# Nanobody variants against a Xanthomonadaceae nucleotidyltransferase domain

Target sequence: MDLEVIEAVLLKWARQEPIIAKIHLFGSRLRGDHRPDSDIDIAVELDLSAAPGVDFSDGFATFSRYSEHWEAELAQRLPIPVDLEFYHGPEETPILHAGLERSGKLIYEKFR

Starting nanobody (VHH): QVQLVESGGGLVQPGGSLRLSCAASGRGFDKHAINWVRQPPGKGLEWVSGISGDGNAPVYADSVEGRFTIIRDNDKKMVYLQMTSLKTEDTAVYYCAKDSPYILLYRRQLGSEGQGTQVTVSS

Predicted structure:
């Protein structure tokens, strides 16, 4: 599957989800050195002001609540599994941050 | 700095009960939310429950709501997780975290996470 097709599906999905603030593509599929069966690696940033309920975990609980549902939705739209990771900036998620700085691509941003 | 120590885990049968404890040391405990997270065998961290600093706003994951109760005692610097109707799926190492649990994720990636408390629900 072409990377541009993958990005278009992810963009359409993200626009339907008010609590998603940003999506970053990363990993082997972005670099082009992936296996055919490699997961699609996506880092998700949340807009917690749009989330229902109360979150005392600075987004961890909200991501945990929705991540399985989101992966299931994406499995209906893509033939390859999406691996969602929660990104919350360099201080809270420093290992993912370093990976995104090295080879990430911002593909969706809710706020212009 | 607030430090947290988990205890109260054990082996129980399905349908059983346990009460986990999270003991805090340091200042300002009552200014911070406390979250319980768990790590099932071979899986990543999963959020279980959280409670506001004053203890008046408990929240739960859908998978545990109605079965688990989070309670906080700021005078004793304790948070408890009362677990009932336990299922084999509740088997995990349980951790408590001040505010955000992201420090637990970071420490795990470095191999330096704390001990947590093991809950085993055996069928």
């Amino acid at each position: 599957m072409d990377l541009e097709v993958i990005e278009a599906v992810l963009l359409k999905w993200a626009r339907q989800e008010p609590i998603i603030a940003k999506i970053h593509l990363f990993g082997s599929r972005l670099r082009g050195d992936h296996r055919p069966d490699s997961d699609i690696d996506i880092a998700v940033e949340l807009d917690l002001s749009a989330a229902p309920g109360v979150d005392f975990s600075d987004g961890f609980a909200t991501f945990s609540r929705y991540s399985e549902h989101w992966e299931a939705e994406l499995a209906q739209r893509l033939p390859i599994p999406v691996d969602l990771e929660f990104y919350h900036g360099p201080e809270e998620t420093p290992i993912l941050h370093a990976g995104l700085e090295r080879s990430g691509k911002l593909i969706y941003e809710k706020f212009r | 700095q607030v430090q947290l120590v988990e205890s109260g885990g054990g082996l129980v049968q399905p349908g059983g009960s346990l009460r986990l404890s999270c003991a805090a040391s340091g200042r300002g405990f009552d200014k911070h939310a406390i979250n319980w997270v768990r790590q099932p065998p071979g899986k990543g961290l999963e959020w279980v429950s959280g409670i506001s600093g004053d203890g008046n706003a408990p929240v739960y994951a859908d998978s545990v709501e109605g079965r688990f109760t989070i309670i906080r005692d700021n005078d004793k610097k304790m948070v408890y997780l009362q677990m009932t109707s336990l299922k084999t799926e509740d088997t995990a190492v349980y951790y408590c975290a001040k505010d955000s649990p992201y420090i637990l994720l970071y420490r795990r990636q470095l191999g330096s996470e704390g001990q947590g408390t093991q809950v085993t629900v055996s069928s």

The target is a polymerase beta nucleotidyltransferase domain-containing protein from Xanthomonadaceae, or possibly one domain of it. All structures and binding changes here are computed, with nothing measured at the bench. Numbering runs sequentially along each chain and follows no antibody scheme.

The site has three parts. On a target loop, F56 is surrounded by binder A33, S52, A57 and V59, and its backbone hydrogen-bonds to binder N35. On the adjoining helix, target F60 meets binder V37, W47, P101, Y102 and L105. The binder's CDR3 loop also covers a third patch, with Y102 against target F86, H88 and E92, Y106 against target P94 and I95, and Q109 against I95.

Each trial is built on and compared with the reference, meaning the best design so far.

## Trial 1: S52->L and Y106->S

Together, S52->L and Y106->S are predicted to impair binding severely. In the reference, S52 in CDR2 touches target F56, and Y106 covers target P94 and I95. The variant cannot be placed reliably on the target. Leucine may crowd F56, and serine may leave the nonpolar P94 and I95 uncovered, but the effects cannot be separated. Neither mutation is kept.

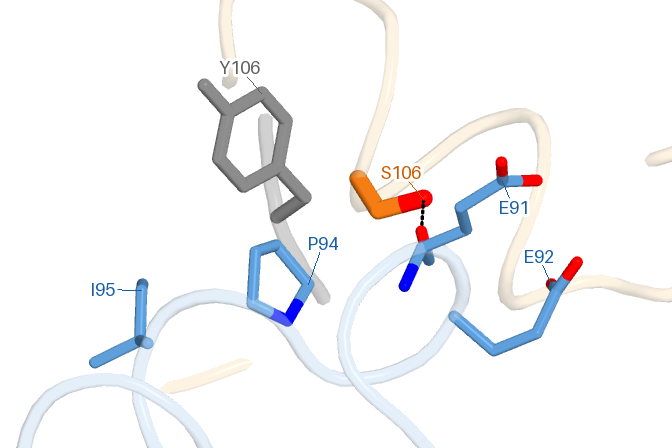
Y106->S near target E91, E92, P94 and I95, with the old side chain gray, the new one orange and target residues blue. Here and below, any dashes link polar atoms that lie close in one sampled model; a bond that most other predictions lack is treated as absent in the text.

## Trial 2: Y106->F

Y106->F leaves predicted binding about the same. The ring still rests on target P94 but no longer reaches I95, and binder Y102 loses its hydrogen bond to the target F60 backbone. The hydroxyl at 106 appears to contribute little. The reference stands.

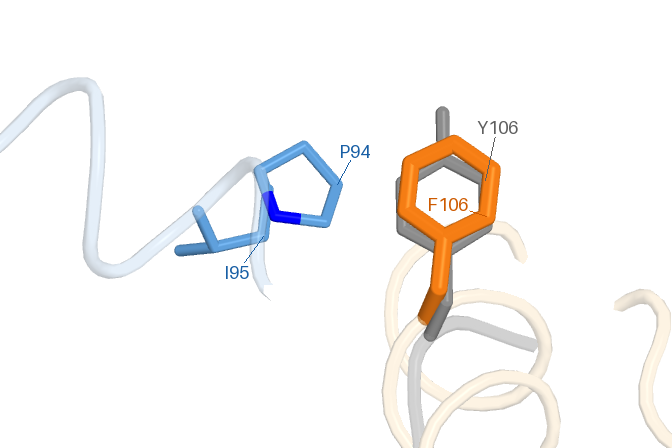
Y106->F beside target P94 and I95.

## Trial 3: D99->N and Q109->Y

The calculation strongly disfavors D99->N with Q109->Y. Binder D99 only grazes target F56 and S57 in the reference, while Q109 lies against target I95. The variant has no dependable bound structure, so the lost charge, the bulky new ring or both could be responsible. Both are dropped.

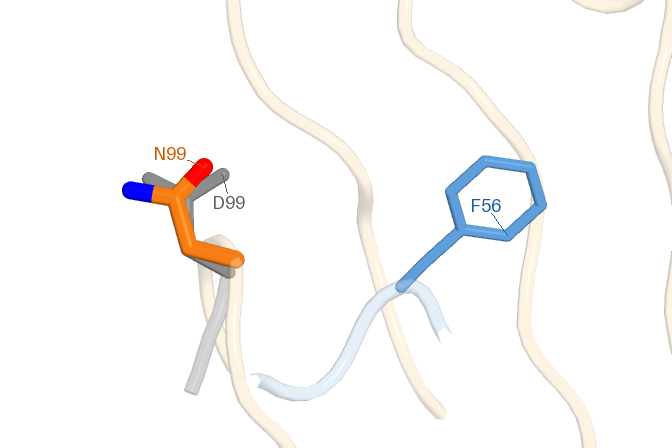
D99->N near target F56, with the variant laid onto the reference pose.

## Trial 4: N35->R

With N35->R, the modelled interaction gets much weaker. Binder N35 hydrogen-bonds to the backbone of target F56 and sits against S57, whereas the arginine variant finds no convincing placement. A long, charged side chain probably cannot fit where a short amide meets the target's main chain. N35 stays.

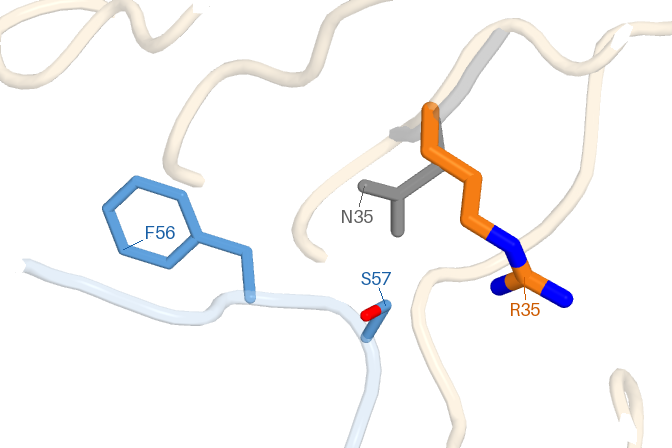
N35->R near target F56 and S57, with the variant superimposed on the reference pose.

## Trial 5: Q109->V

Q109->V gives a poorer predicted binder. Glutamine reaches target I95, but the valine variant's position is too uncertain to assign contacts. Although valine is nonpolar like I95, it may be too short, or its branching may disturb CDR3. The mutation is set aside.

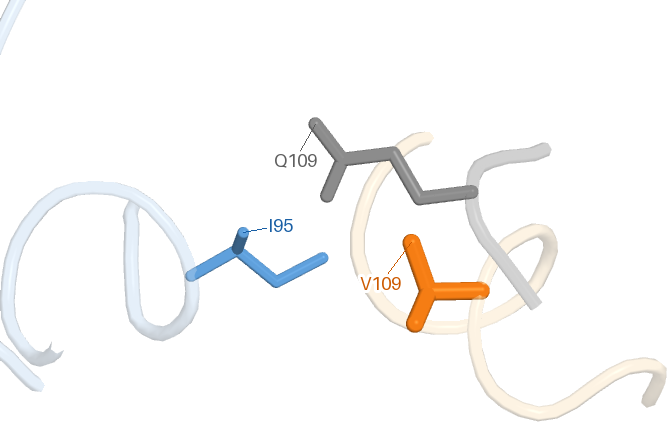
Q109->V next to target I95.

## Trial 6: Y102->L

Y102->L is predicted to improve binding. Tyrosine hydrogen-bonds to the backbone of target D58 and F60 and contacts both residues, along with F86, H88 and E92. Leucine gives up the hydrogen bonds and D58 but keeps the other contacts, while binder S100 picks up D58. A compact aliphatic side chain may fit among these rings well enough to outweigh the lost polar bonds. This variant becomes the reference.

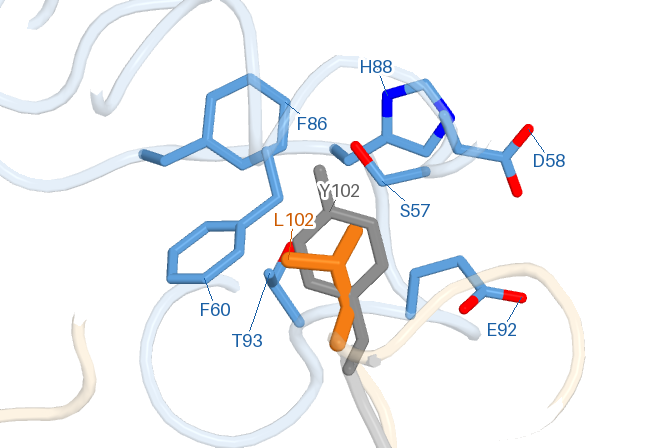
Y102->L among target S57, D58, F60, F86, H88, E92 and T93.

## Trial 7: V59->D

The calculation is essentially indifferent to V59->D. Valine lies against target F56, whereas aspartate forms a salt bridge with target R65. Binder N35 also regains its contact with target S57. The new charge pair plausibly just compensates for the lost nonpolar packing, and V59 is retained.

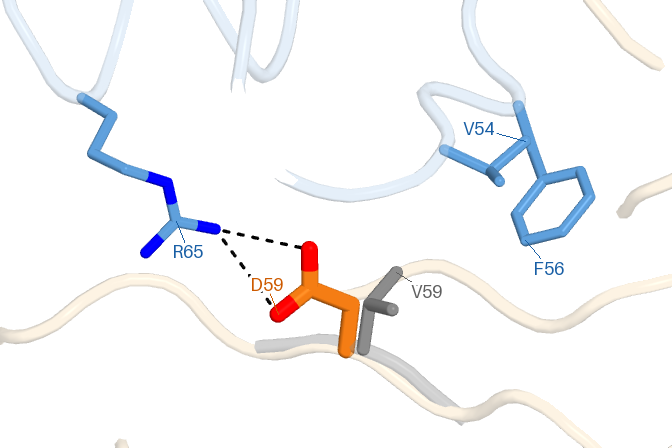
V59->D with target V54, F56 and R65.

## Trial 8: D99->N

On its own, D99->N is predicted to diminish binding. Either side chain only brushes target F56 and S57, and binder L102 even gains a contact with target T93, so the contacts do not explain the decline. The negative charge may help organize CDR3 from its base. D99 stays.

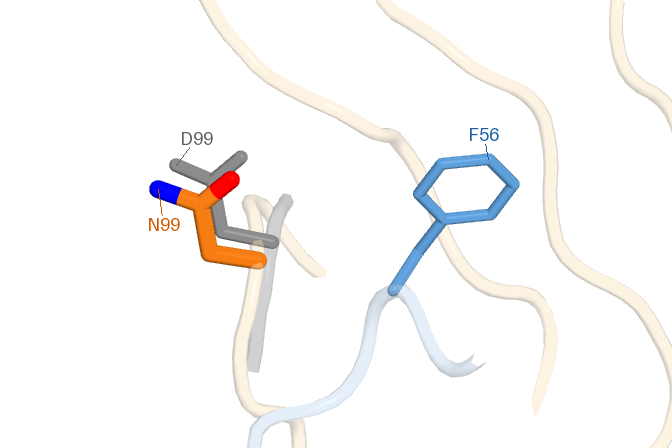
D99->N close to target F56.

## Trial 9: L102->R

L102->R makes a far poorer predicted binder. Leucine nestles among target F60, F86, H88 and E92, while arginine yields no trustworthy complex. Despite the nearby acidic E92, this largely aromatic surface seems ill suited to a long, charged side chain. The reference keeps L102.

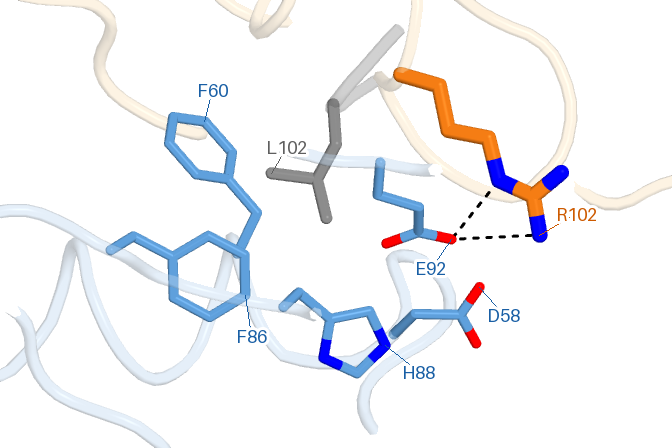
L102->R amid target D58, F60, F86, H88 and E92.

## Trial 10: D30->E and Y106->L

The modelled interaction gets weaker with D30->E and Y106->L. Binder position 30, in CDR1, has no consistent target contact with either acid. At 106, leucine holds target P94 but loses I95. That loss or an indirect effect through CDR1 could matter, and this trial cannot distinguish them. The pair is not carried forward.

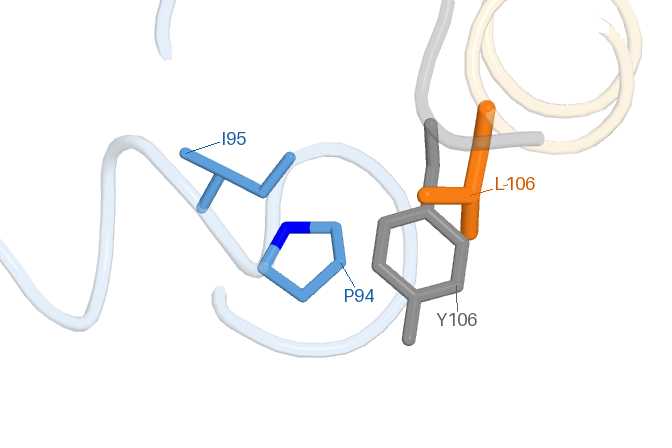
Y106->L beside target P94 and I95.

## Trial 11: A57->I

A57->I has no appreciable effect on predicted binding. Alanine and isoleucine both touch target F56. This CDR2 position apparently has room for a larger nonpolar group but gains nothing from it, so the reference is unchanged.

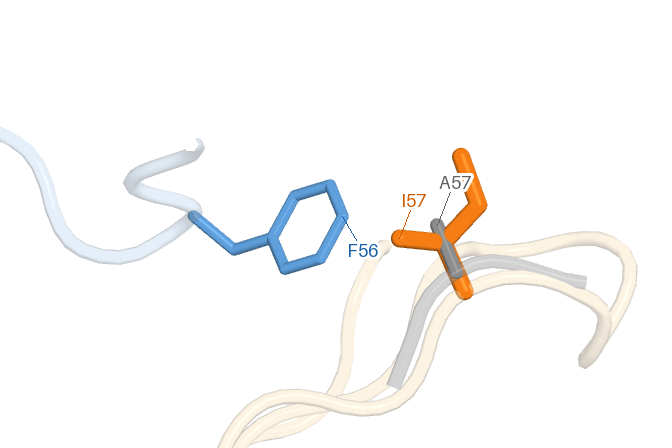
A57->I alongside target F56.

## Trial 12: P58->A and Y106->L

Combining P58->A with Y106->L is predicted to boost binding. Binder P58 has no regular target contact, and alanine only skims target F56. L106 again touches target P94 without I95. Elsewhere, binder N35 regains target S57, and binder S100 loses target D58.

Trial 10 puts the same leucine into the same reference with the opposite outcome, so the accompanying mutation matters. Removing proline may let the backbone relax around F56, but neither mutation is tested alone. Both enter the reference.

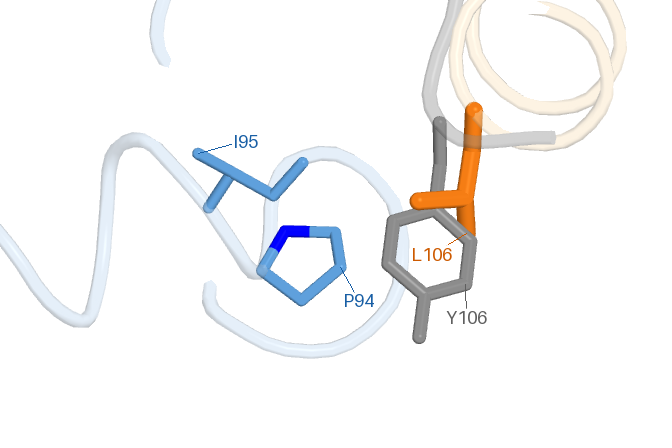
Y106->L near target P94 and I95.

## Trial 13: S52->I

S52->I is heavily disfavored by the calculation. Isoleucine contacts target F56 as serine does, and binder S100 recovers target D58, so no lost contact accounts for the drop. A bulky, branched residue may distort the fit around F56, or the serine hydroxyl may support the CDR2 turn. Either reading fits trial 1, which includes leucine here. S52 is retained.

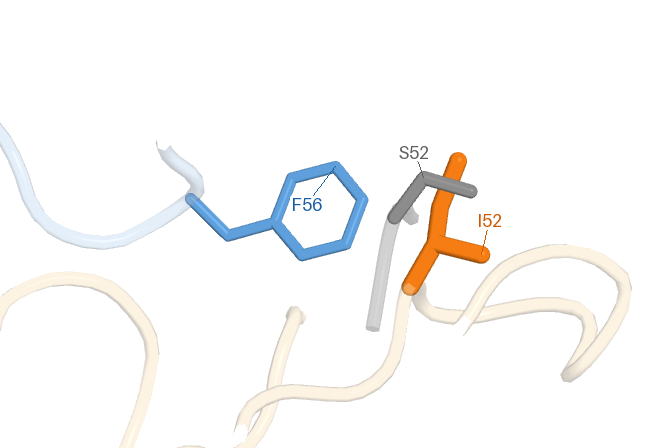
S52->I against target F56.

## Trial 14: N35->Q and A57->S

Predicted binding falls sharply with N35->Q and A57->S. Glutamine preserves the hydrogen bond to the target F56 backbone, but its packing shifts from target S57 to F56. Serine at binder position 57 touches F56 as alanine does. Given trial 4, extra length at 35 is a plausible cause, although a new hydroxyl beside the ring could also cost something. Neither is adopted.

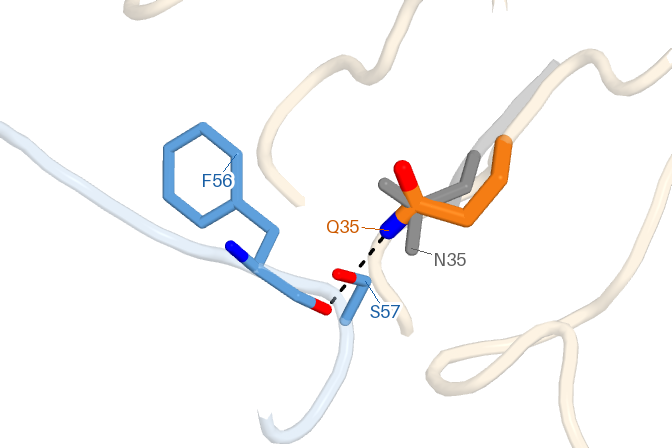
N35->Q with target F56 and S57.

## Trial 15: R108->L

R108->L gives a better predicted binder. Neither residue makes lasting contact with the target, but binder I103 now meets target E92, while binder Q109 leaves target I95. The effect looks indirect, perhaps a change in how CDR3 settles once the charged side chain is gone. L108 joins the reference.

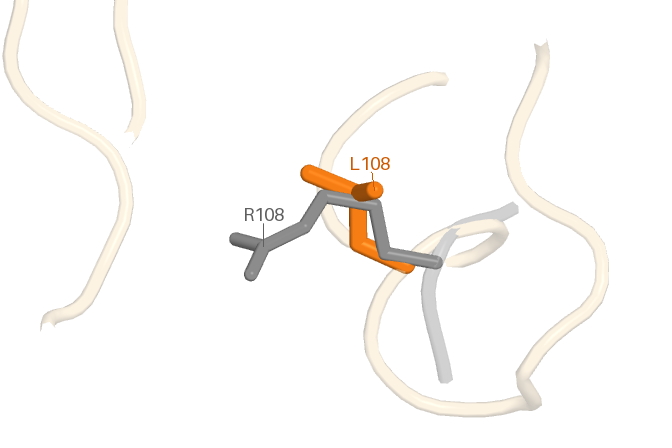
R108->L, with no target residue close enough to be drawn.

## Trial 16: S52->V and V59->Y

S52->V with V59->Y is predicted to diminish binding greatly. Both original residues flank target F56, and the variant has no reliable docked arrangement. Tyrosine may crowd that ring, and valine repeats the nonpolar branching disfavored at 52 in trial 13, though their separate effects are unknown. Both are discarded.

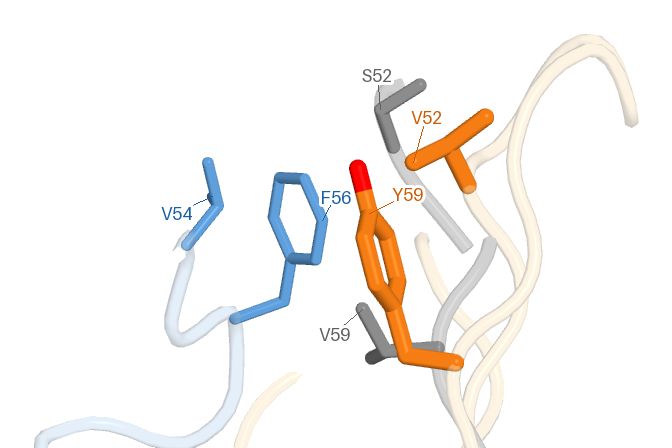
V59->Y and S52->V around target V54 and F56.

## Final design: P58->A, Y102->L, Y106->L and R108->L

The best design in the series is the trial 15 variant: QVQLVESGGGLVQPGGSLRLSCAASGRGFDKHAINWVRQPPGKGLEWVSGISGDGNAAVYADSVEGRFTIIRDNDKKMVYLQMTSLKTEDTAVYYCAKDSPLILLLRLQLGSEGQGTQVTVSS

It is a far better predicted binder than the start, and its interface is modelled with moderate confidence. In this complex, binder L102 also reaches target T93, and binder L106 touches both target P94 and I95.

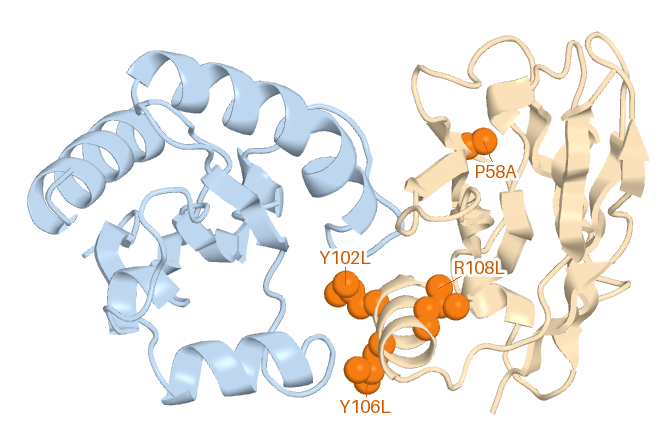
The whole final complex, with the target pale blue, the binder pale orange and side chains that differ from the start as orange spheres.

## What this target wants from a binder

Around target F56, the predictions favor a cradle of small side chains: binder A33, S52, A57 and V59, with the short amide of N35 bonding to the target backbone. Binder positions 35 and 52 look least forgiving, since every variant that enlarges either is strongly disfavored. Isoleucine at 57 and aspartate at 59 are tolerated without gain.

Target F60 is held by binder W47, P101 and L102. At 102, which also faces target F86 and H88, the calculation prefers leucine to tyrosine despite the lost hydrogen bonds, and strongly disfavors arginine. Target P94 and I95 appear to suit a sizeable hydrophobic residue at binder 106, with no need for a hydroxyl.

At the margins, the predictions favor aspartate over asparagine at binder 99, leucine over arginine at 108, and glutamine over valine at 109. Alanine at 58 is supported only in combination with L106. The main changes they advise against are added bulk at 35 or 52, a positive charge at 102 and loss of the acid at 99.